Side-chain replacements in a nanobody against an anti-sigma B factor antagonist

The target was an anti-sigma B factor antagonist from Nonomuraea, or possibly one domain of it.

Target sequence: MEERGQGQKDGLAIGMWHSDVCPVIGLQGELQAATIGDFFDQMGRVLADRPDVVVVDLSRVAFCDFDGVSALAGADRRARQLGARLVLAGAQGRCAQILHRTGLDRILRPLPIEAQAATTMPA

Starting nanobody (VHH) sequence: QVQLQESGGGLVQAGGSLRLSCAASGRISRINLMGWYRQAPGKERELVATIFIDGEKEYADSVRGRFTIARDNAKNTVYLQMNSLNPEDTAVYYCNAFATDEDTGYLEQYWGQGTQVTVSS

Here is the predicted structure of the unmutated complex.
Amino acid sequence: MEERGQGQKDGLAIGMWHSDVCPVIGLQGELQAATIGDFFDQMGRVLADRPDVVVVDLSRVAFCDFDGVSALAGADRRARQLGARLVLAGAQGRCAQILHRTGLDRILRPLPIEAQAATTMPA
Amino acid sequence: QVQLQESGGGLVQAGGSLRLSCAASGRISRINLMGWYRQAPGKERELVATIFIDGEKEYADSVRGRFTIARDNAKNTVYLQMNSLNPEDTAVYYCNAFATDEDTGYLEQYWGQGTQVTVSS
Repeated sequence: MEERGQGQKDGLAIGMWHSDVCPVIGLQGELQAATIGDFFDQMGRVLADRPDVVVVDLSRVAFCDFDGVSALAGADRRARQLGARLVLAGAQGRCAQILHRTGLDRILRPLPIEAQAATTMPA
Repeated sequence: QVQLQESGGGLVQAGGSLRLSCAASGRISRINLMGWYRQAPGKERELVATIFIDGEKEYADSVRGRFTIARDNAKNTVYLQMNSLNPEDTAVYYCNAFATDEDTGYLEQYWGQGTQVTVSS
């Protein structure tokens, strides 16, 4: 399966697939000013289908700065305006730290990938 | 809407000091962080200093030890004390904040219009 679908750029690879009944946008690499345009393009395509939930998988994001956080916050706002819920999953290390320090984790309540997998498996 | 207004820029001789201020106003539920960026002519904008809601501070390496960021929560105002200025500090300084709008509940990044700092040799 090709995870490098659309929007690959220096420092950020973007894939899209489905988990259960919701789309998942997988990010790998760096989320920053030079790479957020590709993320917004992919988010726009996903939201055009008017999903109830969109998951952004951050488990492979090695670097995220304030521009990256701003992009995630903007994606959340756009999703809510279109009736969708944005879920941030799998953030760890430095990425999880900046989400916490900027307060974005408080609003979106991100879930670890392990917790999401447990939710989709028999308890 | 949240608005940021900078003040305190100007012309100063190398070795001198300036203090920048940035006041946040509007219908604000919470300010998670405030900080400063700068942009010199022909260069990309760079992060200078940040103060987080828990009081932690971070500085760019180029200003560490010379600049100090401080926050007055009662006034929703952040200050940047800039000491030992050199010509390489010449830039437009922009205030930045992550804040939650009281009416919408959205967390957004806000920017001021910028204030010029010029350091002459």

The site was largely helical, combining the target's hydrophobic F66, V69, L104 and I107 with its charged D67, R77, R80 and R101. Numbering runs sequentially along each chain. All structures and outcomes were computed, and no affinity was measured. Each mutant was compared with the working design, the best so far, initially the starting nanobody.

1. With Y to R at position 106 in CDR3, the nanobody was predicted to rank far below the working design. The tyrosine had rested against target R77 and R80, where another arginine might be repelled. The mutant could not be placed reliably and was discarded.

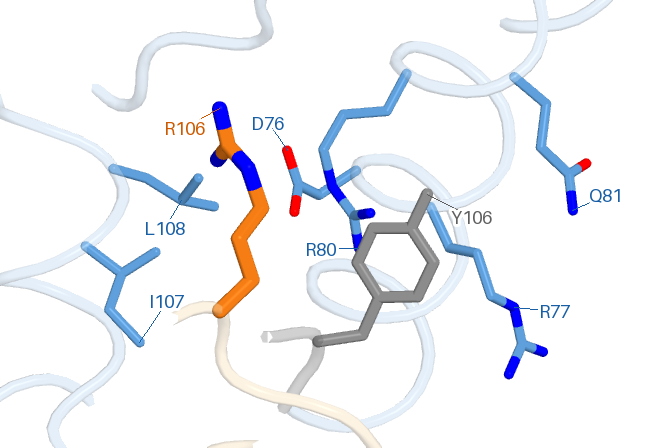
Y to R at position 106 near target R77 and R80, with the old side chain gray, the new one orange and target residues blue. Only one of the repeated predictions is pictured each time, with dashes for its possible hydrogen bonds; the text counts only contacts that most of the models share.

2. Once L to M at position 107 in CDR3 was introduced, binding was expected to stay about level. Both hydrophobic side chains lay against target L104 and I107, suggesting a tolerant patch. Binder Q109 gained a hydrogen bond to target S70, but the working design was unchanged.

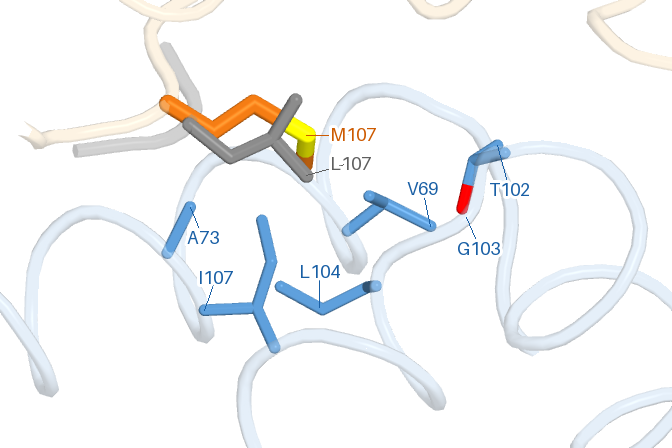
L to M at position 107 near target L104 and I107.

3. In the presence of L to F at position 33 (CDR1) and F to N at position 98 (CDR3), predicted binding appeared greatly diminished. Both original residues had contacted target F66, so its hydrophobic cover may have been disrupted. No dependable pose emerged, neither replacement could be blamed alone, and both were dropped.

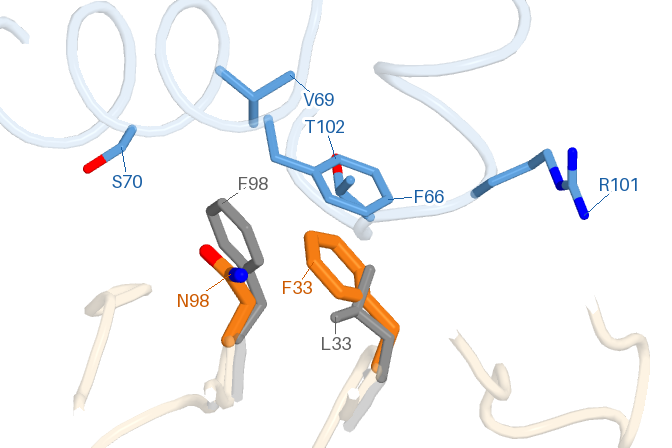
L to F at position 33 and F to N at position 98, overlaid on the earlier pose near target F66 and T102.

4. The mutant carrying F to N at position 52 in CDR2 outperformed the working design in prediction and replaced it. Phenylalanine had touched target F66 and R101, whereas asparagine kept only R101. That arginine gained a hydrogen bond from binder T50 and contact with binder L33, perhaps because the smaller residue left it room.

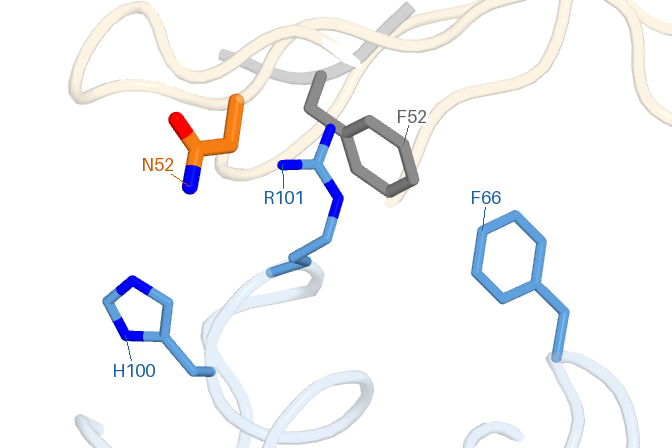
F to N at position 52 near target F66 and R101.

5. Given L to M at position 107 and Q to R at position 109, both in CDR3, the working design was predicted to be outperformed, and both were kept. Methionine preserved contact with target L104 and I107. Where glutamine had only grazed the surface, arginine lay against target F66 and formed a salt bridge with target D67. Since methionine alone had been neutral earlier, arginine probably contributed more.

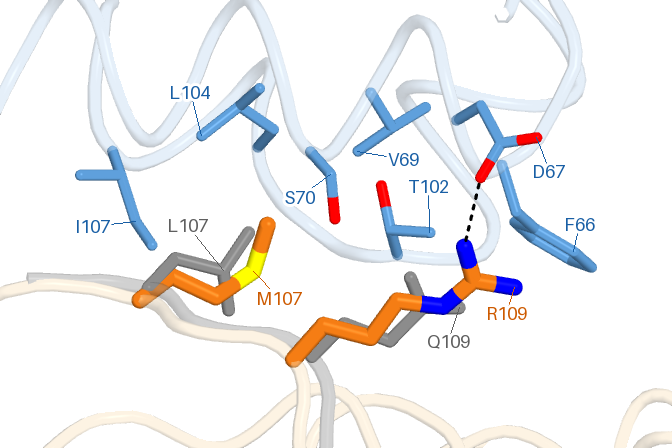
L to M at position 107 and Q to R at position 109 near target F66, D67 and L104.

6. With K to I at position 57 (CDR2) and T to K at position 104 (CDR3), the nanobody ranked higher in predicted binding and became the working design. Before and after, position 57 lacked lasting target contact and position 104 only brushed target R80. The contacts did not explain the gain.

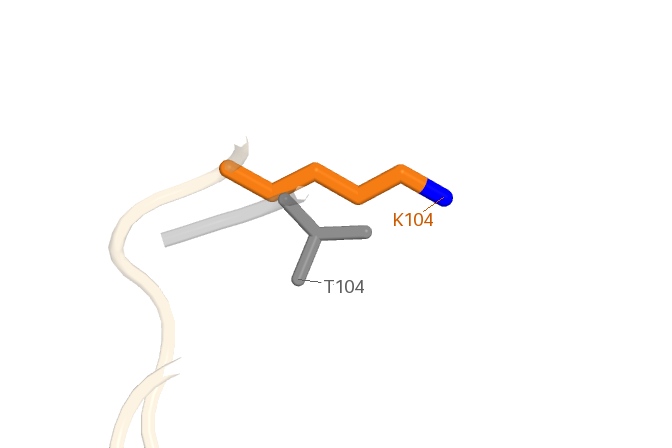
T to K at position 104, with no target residue close enough to draw.

7. Once Y to R at position 106 was made in this background, binding was expected to fall sharply, and the tyrosine stayed. Arginine still lay against target R77 and R80 but brought positive charge close to both, supporting repulsion as the cause.

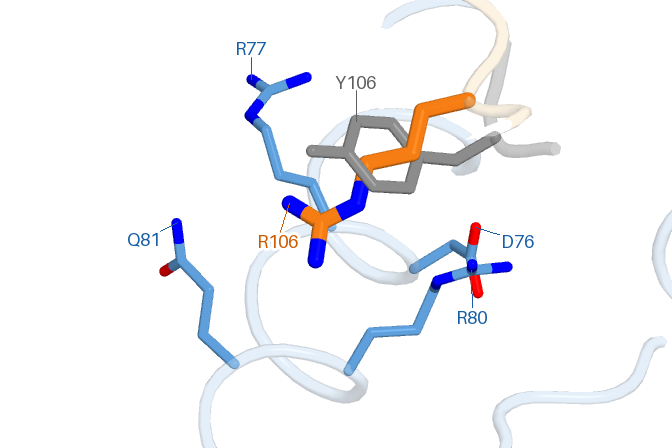
Y to R at position 106 near target D76, R77 and R80.

8. In the presence of D to P at position 101 (CDR3) and Y to R at position 106, modelled binding appeared much weaker. Binder position 101 made no stable contact either way. The new arginine formed a salt bridge with target D76 but remained near the like charge of target R80. Neither replacement was retained.

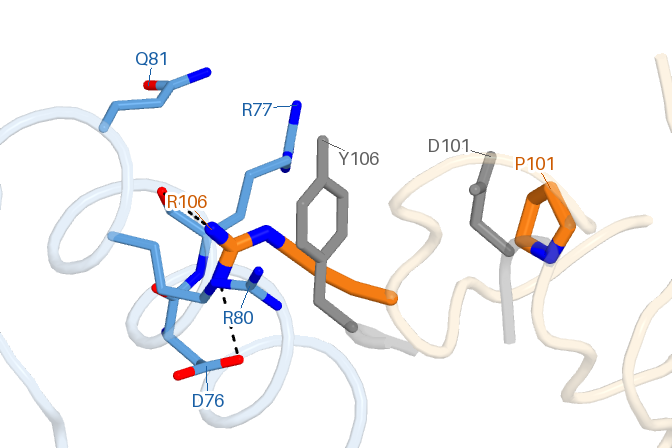
D to P at position 101 and Y to R at position 106, with target D76, R77 and R80.

9. The mutant combining E to D at position 58 (CDR2) and Y to R at position 106 underperformed in prediction and was set aside. The shorter aspartate kept the salt bridge to target R101 but lost glutamate's packing there. The new arginine again sat near target R80, a plausible penalty.

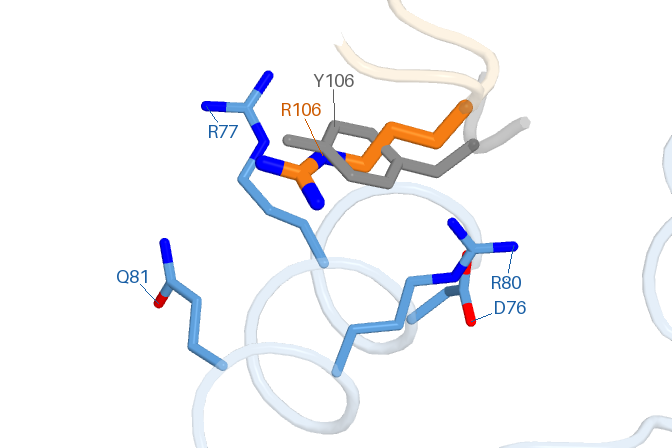
Y to R at position 106 near target R77, R80 and Q81.

10. Given L to M at position 33 and Y to R at position 106, the working design remained by far the better predicted binder. Methionine added target R101 to leucine's contacts with target F66 and T102. Arginine lost contact with target R80 and sat beside target R77, again suggesting repulsion.

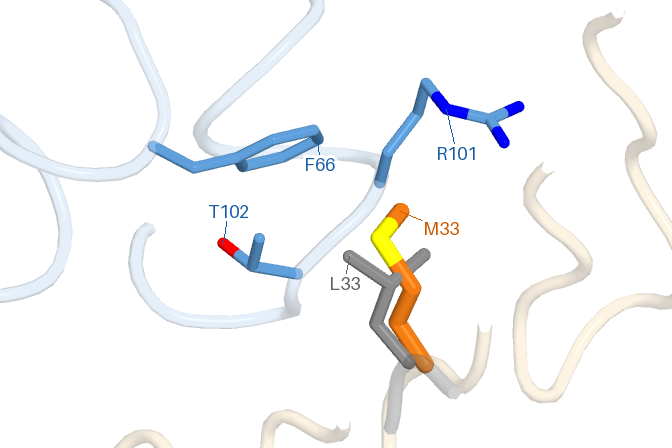
L to M at position 33 near target F66, R101 and T102.

11. With N to G at position 52, the nanobody was predicted to rank lower and was not kept. In the working design, asparagine now formed a hydrogen bond to the backbone of target R101, a residue that glycine scarcely reached. That loss apparently outweighed new salt bridges from binder E56 and E58 to target R101 and R94, respectively.

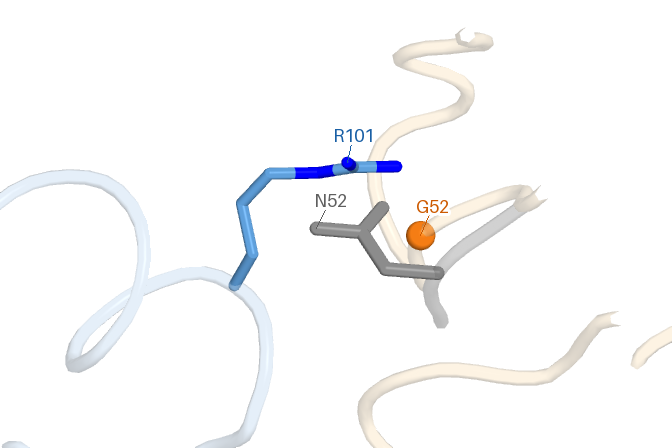
N to G at position 52 near target R101.

12. Once N to R at position 52 and G to W at position 105 (CDR3) were introduced, binding was expected to drop steeply, and both were rejected. Asparagine's backbone bond was given up, and a bulky ring was added where glycine had skimmed target R80 and I107. Without a trustworthy pose, repulsion and crowding remained conjectures.

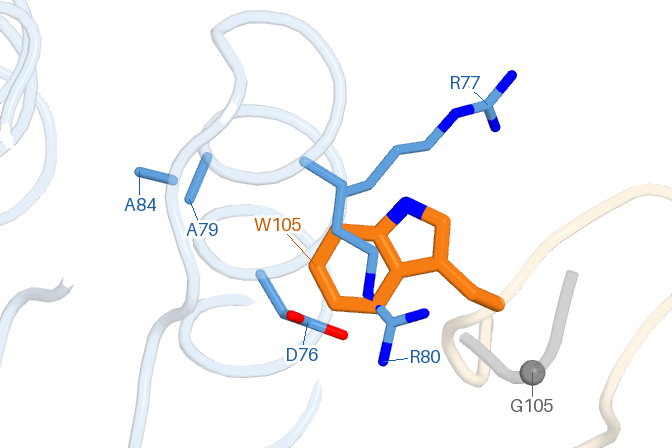
G to W at position 105, overlaid on the earlier pose near target D76, R77 and R80.

13. In the presence of N to K at position 52, computed binding appeared greatly reduced, and asparagine stayed. The mutant had no reliable placement, but a long, positive side chain plausibly fitted poorly where asparagine had bonded to target R101.

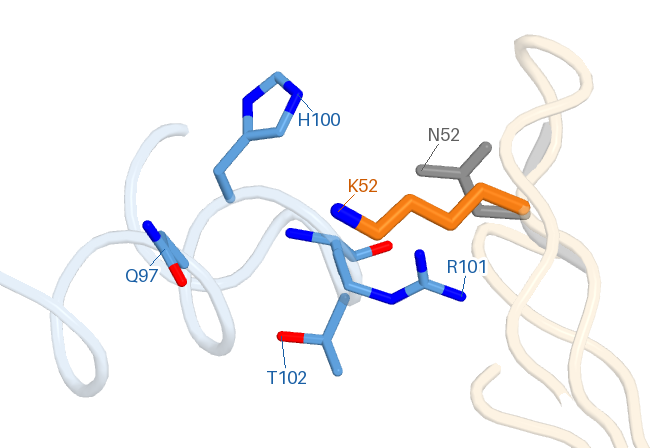
N to K at position 52, overlaid on the earlier pose near target H100 and R101.

14. The mutant with L to I at position 33 and T to V at position 100 (CDR3) fell short of the working design in prediction and was dropped. Isoleucine retained target F66 and T102, while valine, like threonine, hardly met target I107. Binder F98 lost contact with target T102, hinting at altered packing, but the cause was unclear.

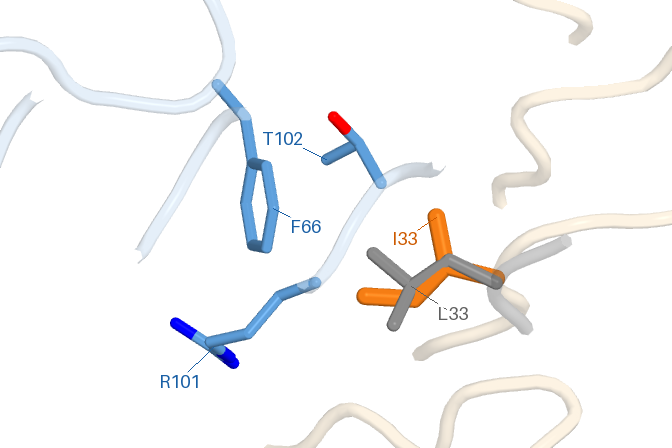
L to I at position 33 near target F66 and T102.

15. Given D to T at position 54 (CDR2) and R to K at position 109, the working design remained much the stronger predicted binder. Threonine lost aspartate's faint contact with target H100. Lysine kept the salt bridge to target D67 but lay against target S70 instead of F66. Charge alone may not have sufficed, although the replacements were not separated.

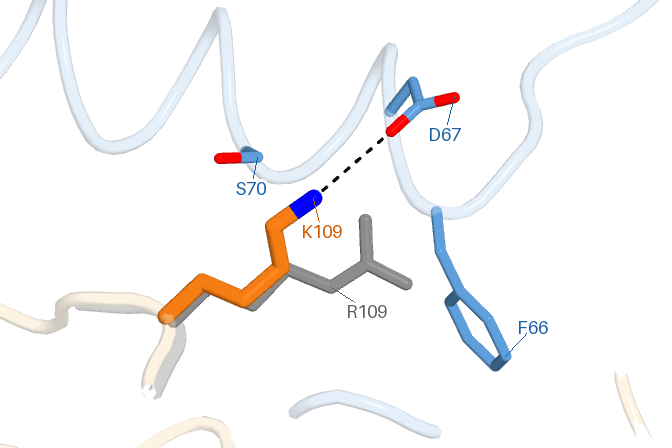
R to K at position 109 near target F66, D67 and S70.

16. With T to E at position 50 (CDR2) and F to P at position 98, the nanobody was predicted to rank far lower and was discarded. Threonine had touched target F66 and bonded to target R101, while phenylalanine had covered target F66, V69, S70 and T102. No credible pose was found, possibly because this central packing was disrupted.

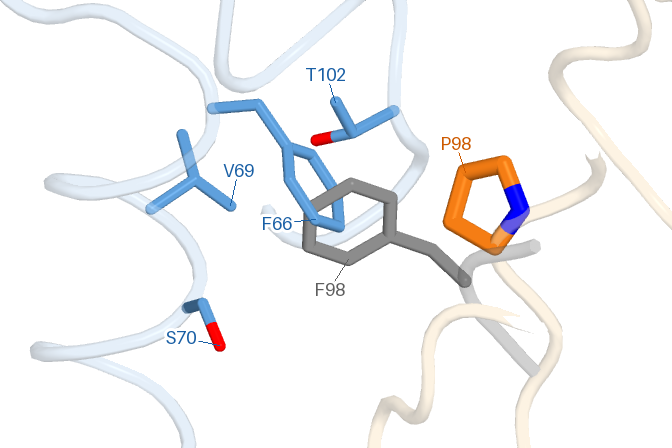
F to P at position 98 near target F66, V69, S70 and T102.

The best design was mutant 6, which had a confidently modelled interface and ranked far above the start in predicted binding. Its new residues were N52, I57, K104, M107 and R109.

Final sequence: QVQLQESGGGLVQAGGSLRLSCAASGRISRINLMGWYRQAPGKERELVATINIDGEIEYADSVRGRFTIARDNAKNTVYLQMNSLNPEDTAVYYCNAFATDEDKGYMERYWGQGTQVTVSS

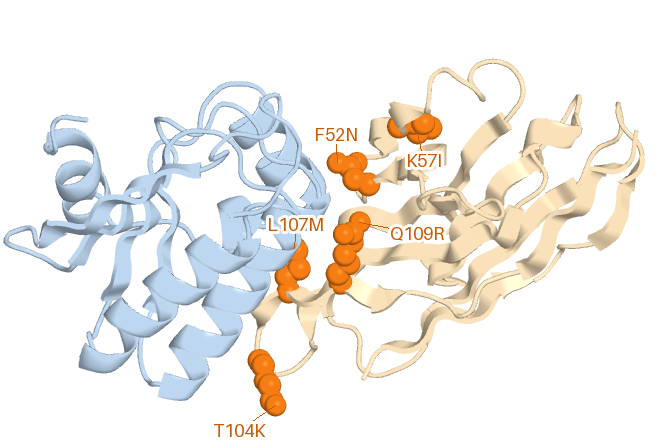
The final complex, with the target pale blue, the binder pale orange and side chains differing from the start as orange spheres.

Overall, the predictions favored hydrophobic cover of target F66 and T102 by binder L33 and F98, with methionine or leucine at binder position 107 against target L104 and I107. Around target R101, they favored compact hydrogen-bonding residues, binder T50 and N52, alongside acidic binder E58. Binder R109 paired with target D67 while touching target F66, binder E108 paired with target R77, and the uncharged ring of binder Y106 lay against target R77 and R80. Binder I57 and K104 helped as a pair for no evident structural reason. The predictions disfavored positive charge at binder positions 52 and 106, glycine at 52, and both combinations that removed the ring of binder F98. Extra salt bridges did not by themselves signal a better design.